Scientist: How does an antibody grip a mostly helical surface where hydrophobic side chains lie among lysines and glutamates? Covering the greasy parts risks cutting those charges off from water. The site belongs to an archaeal DUF3368 domain-containing protein.

Target sequence: MKPLIFDATPLIYLGKINFIEKITHFPEEKYTPESVYNEVVVEGKKSGYSEVYLIEKIITKGIINIKMPTNKQYLSHLKENSKIHNGDAQVLALASELYGIALLDDEEARGMAEIEGIEHHGTIYLLLRMKKMGLLTKEETINGLNEMLHNGWRCSTELYAEILKNLQYNIGLTQQ

Starting antibody Fv: VH: EVTLKESGPALVKPTQTLTLTCTFSGFSLSTPLVAVGWIRQPPGKALEWLANIYWNGSKVYNPSLKNRLTISKDTSKNQVVLTMTNMDPVDTATYYCAREYDLAIDVWGQGTMVTVSS VL: DIQMTQSPSSLSASVGDRVTITCLASEDIYDSLAWYQQKPGKAPKLLIYAADTLESGVPSRFSGSGSGTDYTLTISSLQPEDFATYYCQQGKIFPYTFGGGTKVEIK

Co-folded model of the target and the binder:
């Protein structure tokens, strides 16, 4: 099984909608780099965001493990040749090194993943996967999607319609 | 066995800078998710959290004291250092260093009493 | 900042009594709450973290409960060695904040 490498956005939104603990049922090894931990937990505690305690628990209990990429030359390559943040670069470098799946939503980071041939999915993939695994009902999945949008997660009208259609017919999961 | 021990001056004059060293053993500050922090307690009063330093070098300060506090670490020596500027008699307290791990401040040093007076 | 209000500020009880100490947070802290015991002249000792999780080596007569803003430390059968001051602490946001303490005196 390919390990899952979490960027900040999937952690934040699954935390905000109170679904983050459901990833304990995913069989893959799960990692996040140090810069993501700092952004979500340390900086999140300075700001008082409610999701921080759930995300902190998942990491401290070892459900998601802290791991840094070891190929510093590749990490530098990613930073120099793109407009991606340090955390996204760490996620991509780690995913490449471990032959894993990068979980990130940022357009620039996803574009770099495509260029580098790194398998990647967004937060919506995790939500839809939870539904497919029976961890969420259709109604809970739709409510979770709408709650993410209310909290600032963005998708096109076309993608939103496709997600709803997928939930009704279970025909082909989106790449997103 | 995890232990922490505070060291520094017992007496400081007003306006001086206090430097406290926490020397610890039985764990490494390079271990992911570990933090070492400082908490103080004025005589007969409640505890006040001051600062944390994390394994990855991240630092957090109590906002009420942010301009006066500096925290640093030397992972090779198993030490964390707190510097507090412009000391005042109201800063008289027992100063503790403590480890944070697994959602808790789980191990505390014995504390060191610091008196600020002329 | 999150204010932590402890009650009572002090209490007296006999050996064997059930003792309850309460801690009220000024906002929801999502079970990010710890309890400490401090004996005179000693450092605090962790008893309970994550609202209800007993620290290793702590006697089972200590228990934590509550959620949201309201949390409770219970000593089911008070022992002579439980004479101490007890503090709650929230870890949801920085700065971490402590309750004012509850002094437990043994009759």
């Amino acid at each position: 099984m390919k390990p899952l490498i979490f960027d900040a956005t999937p952690l934040i939104y699954l935390g905000k909608i109170n679904f983050i603990e459901k990833i304990t049922h995913f069989p893959e090894e799960k990692y996040t780099p140090e810069s993501v931990y700092n952004e979500v937990v340390v900086e999140g505690k300075k700001s008082g965001y409610s999701e921080v305690y759930l995300i902190e628990k998942i990491i401290t209990k070892g459900i998601i493990n802290i791991k840094m990429p070891t190929n510093k030359q590749y990490l530098s390559h990613l930073k120099e040749n793109s407009k991606i943040h340090n955390g996204d670069a760490q996620v991509l470098a780690l995913a490449s090194e471990l032959y894993g799946i990068a979980l990130l939503d940022d357009e620039e980071a996803r574009g770099m993943a495509e260029i580098e041939g790194i398998e990647h999915h967004g937060t919506i993939y995790l939500l839809l996967r939870m539904k497919k695994m029976g961890l969420l009902t259709k109604e809970e999945t739709i409510n979770g999607l709408n709650e993410m949008l209310h909290n600032g997660w963005r998708c096109s009208t076309e993608l939103y319609a496709e997600i709803l259609k997928n939930l009704q017919y279970n025909i082909g999961l989106t790449q997103q | 066995e995890v232990t922490l021990k505070e060291s520094g001056p017992a007496l400081v004059k007003p306006t001086q800078t206090l430097t406290l060293t926490c020397t610890f053993s039985g764990f490494s500050l390079s271990t992911p998710l570990v933090a070492v922090g400082w908490i103080r307690q004025p005589p007969g009063k409640a505890l006040e959290w001051l600062a944390n330093i994390y394994w990855n070098g991240s630092k957090v300060y109590n906002p009420s004291l942010k301009n006066r506090l500096t925290i640093s670490k030397d992972t090779s020596k198993n030490q964390v250092v707190l510097t507090m500027t412009n000391m005042d008699p109201v800063d008289t307290a027992t100063y503790y260093c403590a480890r944070e791990y697994d959602l808790a401040i789980d191990v505390w040093g014995q504390g060191t009493m610091v008196t600020v007076s002329s | 900042d999150i204010q932590m209000t402890q009650s009572p500020s002090s209490l007296s009880a006999s050996v064997g009594d059930r003792v309850t100490i309460t801690c009220l947070a000024s906002e929801d802290i999502y079970d990010s709450l710890a309890w400490y015991q401090q004996k005179p002249g000693k450092a605090p000792k962790l008893l309970i973290y994550a609202a209800d999780t007993l620290e290793s080596g702590v006697p089972s007569r200590f228990s934590g409960s509550g959620s949201g803003t309201d949390y409770t430390l219970t000593i089911s059968s008070l022992q002579p060695e439980d004479f101490a001051t007890y503090y709650c602490q929230q870890g949801k946001i920085f700065p971490y904040t402590f309750g004012g303490g509850t002094k437990v005196e043994i009759k």

Colleague: The structures and the changes in binding all come from computation, not measurement. H: and L: mark the antibody's heavy and light chains, and target residues have no prefix. Numbering runs sequentially along each chain.

Scientist: The first trial pairs H:Leu103Asn with L:Phe94Ile. The leucine rests against Glu56, Lys57 and Thr60, and the phenylalanine against Val42, Lys45 and Lys46. What happens?

Colleague: The pair is predicted to impair binding, so the starting design remains the baseline. H:Asn103 reaches only Glu56, and L:Ile94 only Lys45, keeping the backbone hydrogen bond there. Lys45 also trades a hydrogen bond to L:Gly91 for a salt bridge to H:Glu100. Reduced packing is the likely cost, though either replacement could be responsible.

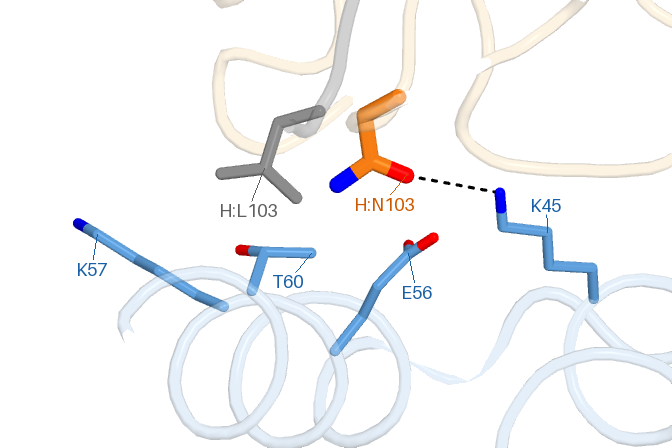
H:Leu103Asn, with the old side chain gray, the new one orange, and target residues Lys45, Glu56, Lys57 and Thr60 blue. These views use one predicted model apiece and draw its polar contacts as dashes; only those that persist from model to model count as bonds in the text.

Scientist: What about L:Phe94Glu alone, replacing that ring beside Val42, Lys45 and Lys46?

Colleague: It is predicted to impair binding severely, and no reliable pose emerges. Despite the nearby positive charges, this spot probably prefers a ring lying against the valine and the lysines' hydrocarbon stems.

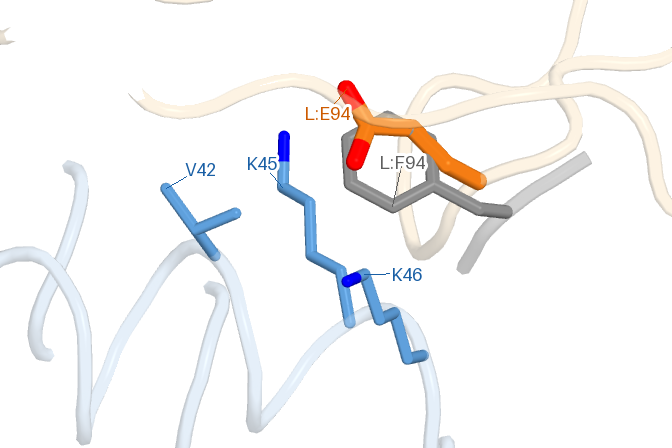
L:Phe94Glu laid onto the baseline pose, with Val42, Lys45 and Lys46.

Scientist: And L:Phe94Glu together with H:Leu33Asn? That leucine sits among Tyr37, Ile59, Thr60 and Ile66.

Colleague: Again the prediction is greatly impaired binding, with no dependable placement. A polar amide seems ill suited to that hydrophobic patch, but L:Phe94Glu is so damaging alone that the asparagine's share is unknown.

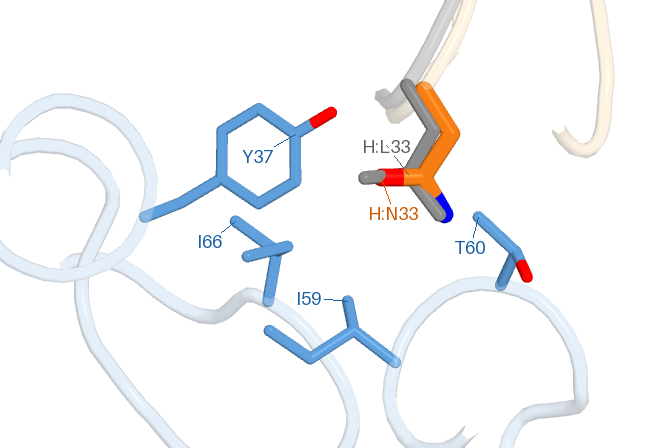
H:Leu33Asn laid onto the baseline pose, with Tyr37, Ile59, Thr60 and Ile66.

Scientist: In CDR-H2, H:Ser58 hydrogen-bonds to Asn38. How does H:Ser58Tyr fare?

Colleague: Predicted binding is impaired. The tyrosine lies against Asn38, Val42 and Glu43 and hydrogen-bonds to Glu43, while H:Asn56 takes over the bond to Asn38. These added contacts don't explain the loss.

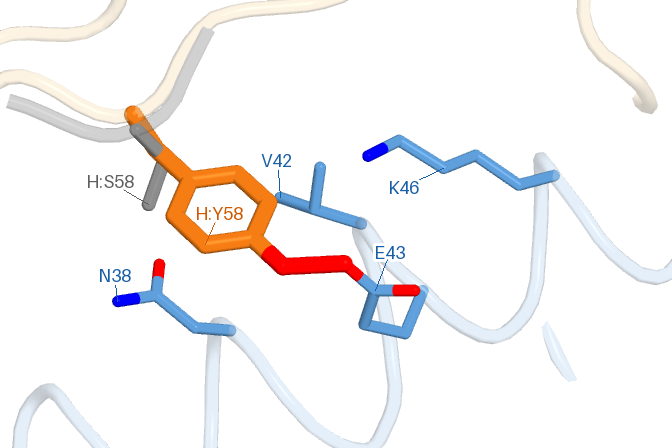
H:Ser58Tyr with Asn38, Val42, Glu43 and Lys46.

Scientist: Suppose the same partner of Asn38 becomes an acid, with H:Ser58Asp?

Colleague: That too is predicted to impair binding. The antibody sits differently, with H:Asp58 forming a salt bridge to Lys45 and a hydrogen bond to Tyr53, close to the negative Glu56. Both trials suggest that a small, neutral side chain suits the original arrangement.

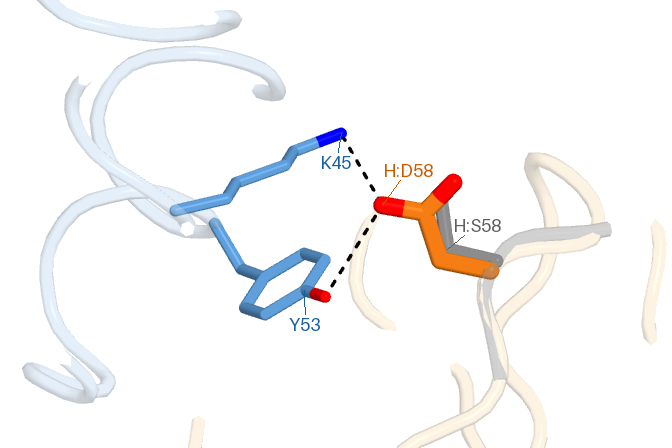
H:Ser58Asp with Lys45 and Tyr53, the old binder laid onto the new pose.

Scientist: H:Val60 leans on Lys46. What does H:Val60Asp do?

Colleague: It sharply impairs predicted binding and leaves the pose uncertain. Valine probably covers the nonpolar part of the lysine, where a short carboxylate might shed water without reaching the charged tip.

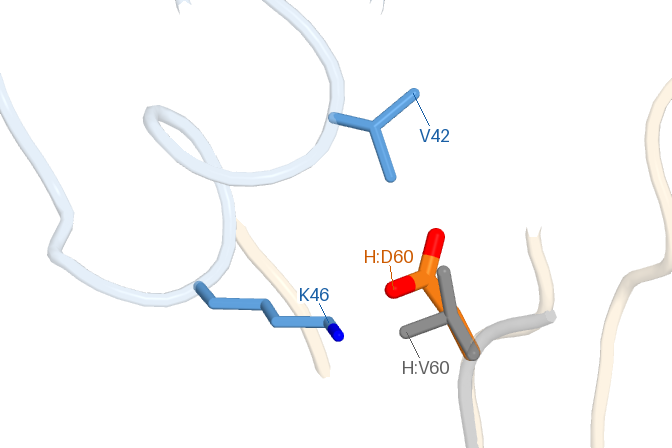
H:Val60Asp laid onto the baseline pose, with Val42 and Lys46.

Scientist: Back in CDR-H1, what comes of H:Leu33Phe, where leucine meets Tyr37, Ile59, Thr60 and Ile66?

Colleague: Modelled binding is essentially unchanged, so leucine stays. The ring covers the same residues, and elsewhere L:Lys92 meets Ser50. The patch seems to accept a larger hydrophobic group without rewarding it.

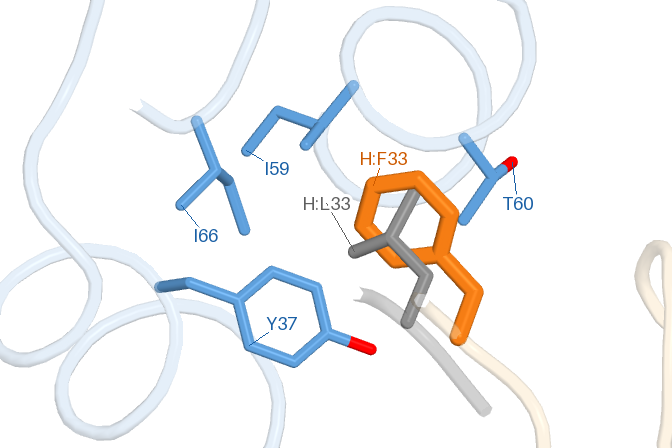
H:Leu33Phe with Tyr37, Ile59, Thr60 and Ile66.

Scientist: What about H:Leu103Met, at the CDR-H3 contact with Glu56, Lys57 and Thr60?

Colleague: This replacement is predicted to improve binding and enters the baseline. Methionine keeps those neighbors and adds Tyr53. Its longer, flexible side chain plausibly reaches the ring while still lying along the helix.

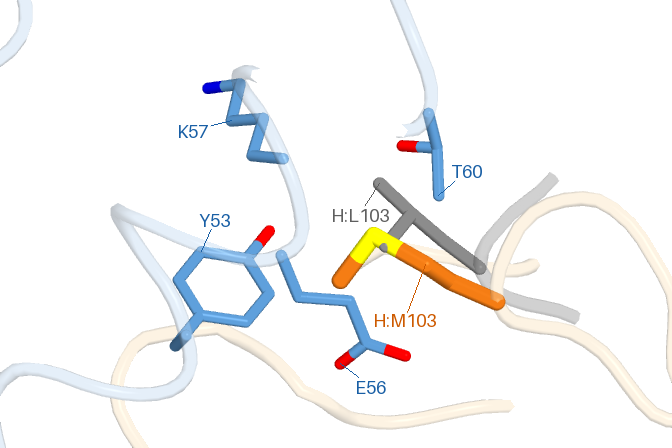
H:Leu103Met with Tyr53, Glu56, Lys57 and Thr60.

Scientist: In CDR-L1, L:Tyr30 contacts Ser50 and Tyr53. How does L:Tyr30His compare?

Colleague: Binding is predicted to be heavily impaired. Histidine keeps Tyr53 but loses Ser50, and H:Met103 and L:Ser32 both come away from Tyr53. New contacts elsewhere with Val42 and Lys46 don't compensate. The larger ring may help organize the packing around Tyr53.

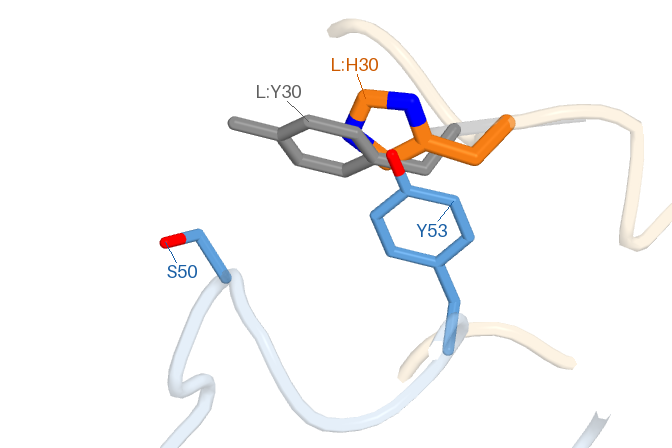
L:Tyr30His with Ser50 and Tyr53.

Scientist: The next trial combines H:Asp102Asn and L:Ser32Tyr. The aspartate only grazes Thr60, and the serine touches Tyr53. What follows?

Colleague: Together they improve predicted binding, and both are carried forward. H:Asn102 still just brushes Thr60. L:Tyr32 fits against Lys45 and Tyr53, hydrogen-bonding to Glu56 and to the backbone of Val52 and Tyr53. Elsewhere, H:Tyr54 gains contact with Val42, H:Asn56 with Glu34, and L:Ile93 with Ser47. The tyrosine's contacts may help, as may removing a negative charge, but the trial doesn't separate them.

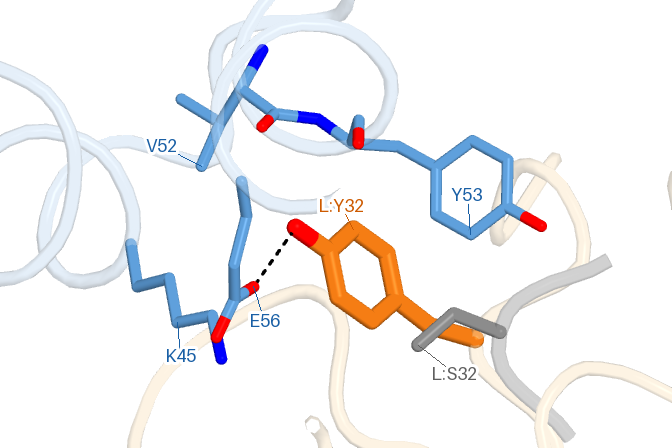
L:Ser32Tyr with Lys45, Val52, Tyr53 and Glu56.

Scientist: L:Ala50, in CDR-L2, hardly reaches Tyr53. What does L:Ala50Ile change?

Colleague: Computed binding stays about level, and the baseline keeps alanine. Isoleucine does settle against Tyr53, while Thr60 exchanges its contact with H:Leu33 for one with H:Asn102. The gains and the loss may cancel.

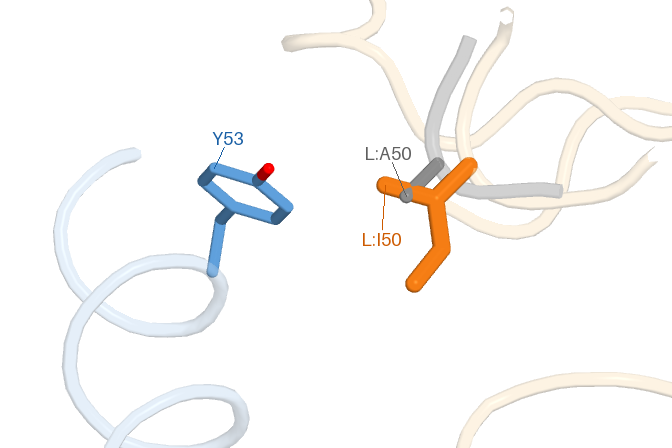
L:Ala50Ile with Tyr53.

Scientist: And H:Leu33Pro, at the leucine facing Tyr37, Ile59, Thr60 and Ile66?

Colleague: Proline is predicted to impair binding. It retains only Tyr37. H:Asn102 picks up Thr60, H:Asn56 shifts from Glu34 to Asn38, and H:Glu100 pairs with Lys45. Proline probably lacks the reach of leucine or phenylalanine, and it may also constrain the loop.

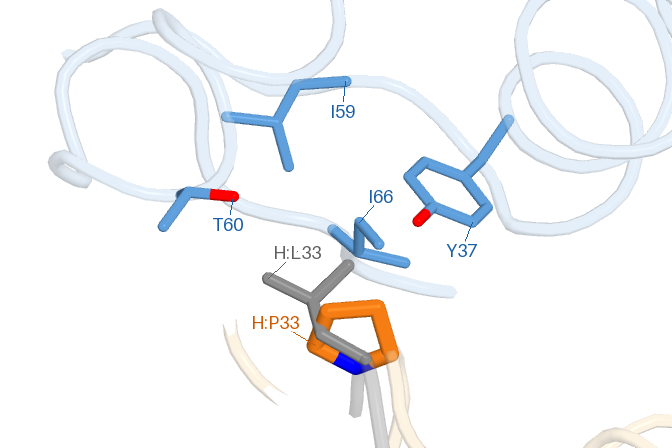
H:Leu33Pro with Tyr37, Ile59, Thr60 and Ile66.

Scientist: In CDR-L3, L:Ile93 now lies along Lys46, Ser47 and Gly48. What is the result of L:Ile93Lys?

Colleague: The prediction is improved binding, so lysine joins the baseline. It covers the same stretch, and neighboring L:Lys92 gains a hydrogen bond to the Gly48 backbone. An unbranched side chain may let the loop settle more comfortably. No salt bridge appears to account for the gain.

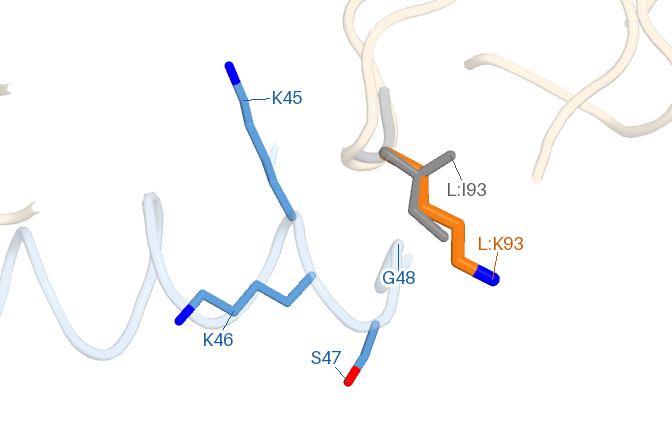
L:Ile93Lys with Lys45, Lys46, Ser47 and Gly48.

Scientist: H:Lys59 makes only glancing contact with Lys46. How about H:Lys59Ser?

Colleague: It makes little difference to predicted binding and isn't kept. Serine has no lasting contact with the target, though the L:Gly91 backbone gains a hydrogen bond to Lys45. This side chain seems peripheral.

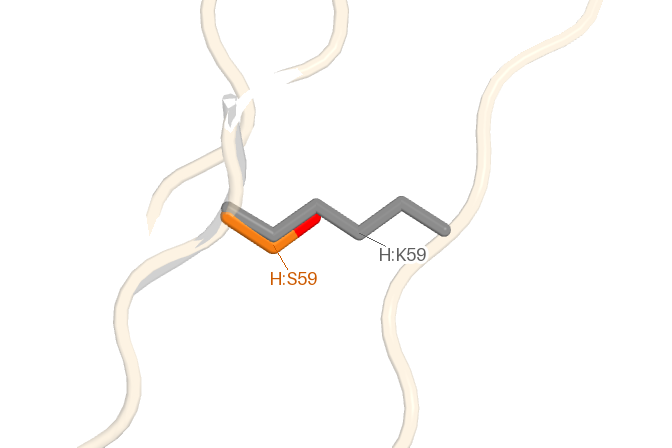
A close-up of H:Lys59Ser, with no target residue near enough to draw.

Scientist: Consider L:Tyr32Ile with L:Lys93Asp. The tyrosine engages Lys45, Val52, Tyr53 and Glu56, and the lysine runs from Lys46 to Gly48. What then?

Colleague: The combination is predicted to impair binding drastically, and it yields no trustworthy pose. Isoleucine has no hydroxyl for hydrogen bonding, and aspartate shortens the other side chain while reversing its charge. Either or both could matter.

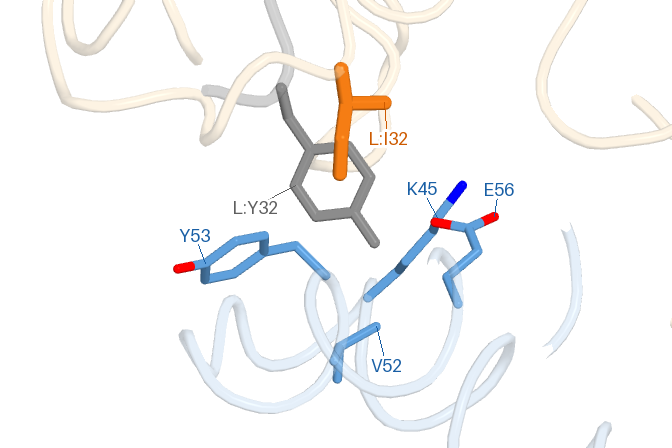
L:Tyr32Ile laid onto the baseline pose, with Lys45, Val52, Tyr53 and Glu56.

Scientist: What of H:Tyr54His with L:Lys93Ser? This tyrosine touches Val42, while the lysine touches Lys46, Ser47 and Gly48.

Colleague: They impair modelled binding. H:His54 still meets Val42, but L:Ser93 merely skims Lys45 and Gly48. L:Lys92 stops packing against Gly48, although L:Gly91 bonds to Lys45. Thinner CDR-L3 packing is a plausible cause, but the histidine may contribute too.

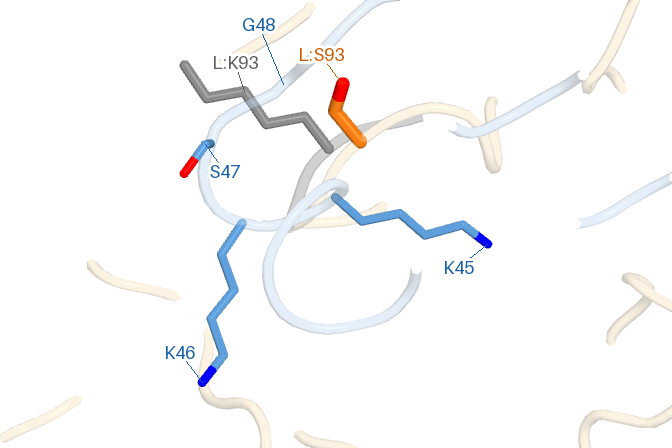
L:Lys93Ser with Lys45, Lys46, Ser47 and Gly48.

Scientist: H:Asn56 rests on Glu34, and L:Tyr30 now on Ser50. How do H:Asn56Asp and L:Tyr30Lys fare together?

Colleague: They are predicted to impair binding greatly, with the antibody's position left unresolved. The aspartate could repel Glu34, and lysine removes a broad ring that histidine also fails to replace. Their separate effects are unknown.

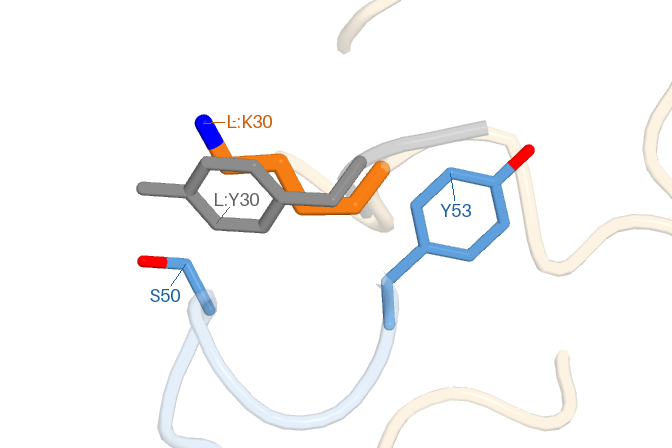
L:Tyr30Lys laid onto the baseline pose, with Ser50 and Tyr53.

Scientist: Which design comes out best overall?

Colleague: The one carrying H:Asp102Asn, H:Leu103Met, L:Ser32Tyr and L:Ile93Lys. It is predicted to bind far better than the start, with a confidently modelled interface.

Final design: VH: EVTLKESGPALVKPTQTLTLTCTFSGFSLSTPLVAVGWIRQPPGKALEWLANIYWNGSKVYNPSLKNRLTISKDTSKNQVVLTMTNMDPVDTATYYCAREYNMAIDVWGQGTMVTVSS VL: DIQMTQSPSSLSASVGDRVTITCLASEDIYDYLAWYQQKPGKAPKLLIYAADTLESGVPSRFSGSGSGTDYTLTISSLQPEDFATYYCQQGKKFPYTFGGGTKVEIK

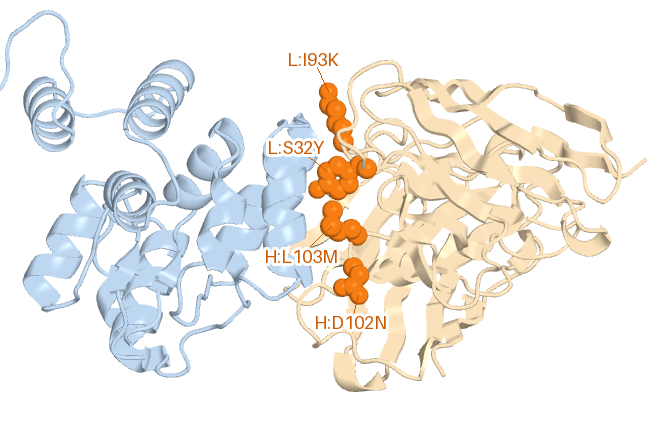
The final complex, with the target pale blue, the binder pale orange, and side chains that differ from the start as orange spheres.

Scientist: So what does this target want from a binder?

Colleague: The predictions favor rings and long side chains laid across its surface. Around Tyr53 and Glu56, that means flexible H:Met103 and hydrogen-bonding L:Tyr32, whose benefit is seen only alongside H:Asn102, with L:Tyr30 covering nearby Ser50. From Val42 to Gly48, they favor aromatic L:Phe94, nonpolar H:Val60 and long L:Lys93, supported by backbone hydrogen bonds. The patch around Tyr37 and Ile59 takes H:Leu33 or H:Phe33, while Asn38 suits the small, neutral H:Ser58. H:Trp55 and L:Tyr96 hydrogen-bond to Glu34 and Lys45 respectively, though no trial tests them.

The predictions argue against shrinking the hydrophobic contacts, and against adding an acid simply because a target lysine is near, since these lysines seem to serve largely as packing surfaces. Extra bulk is no sure gain either, as a side chain can touch more of the target without improving predicted binding.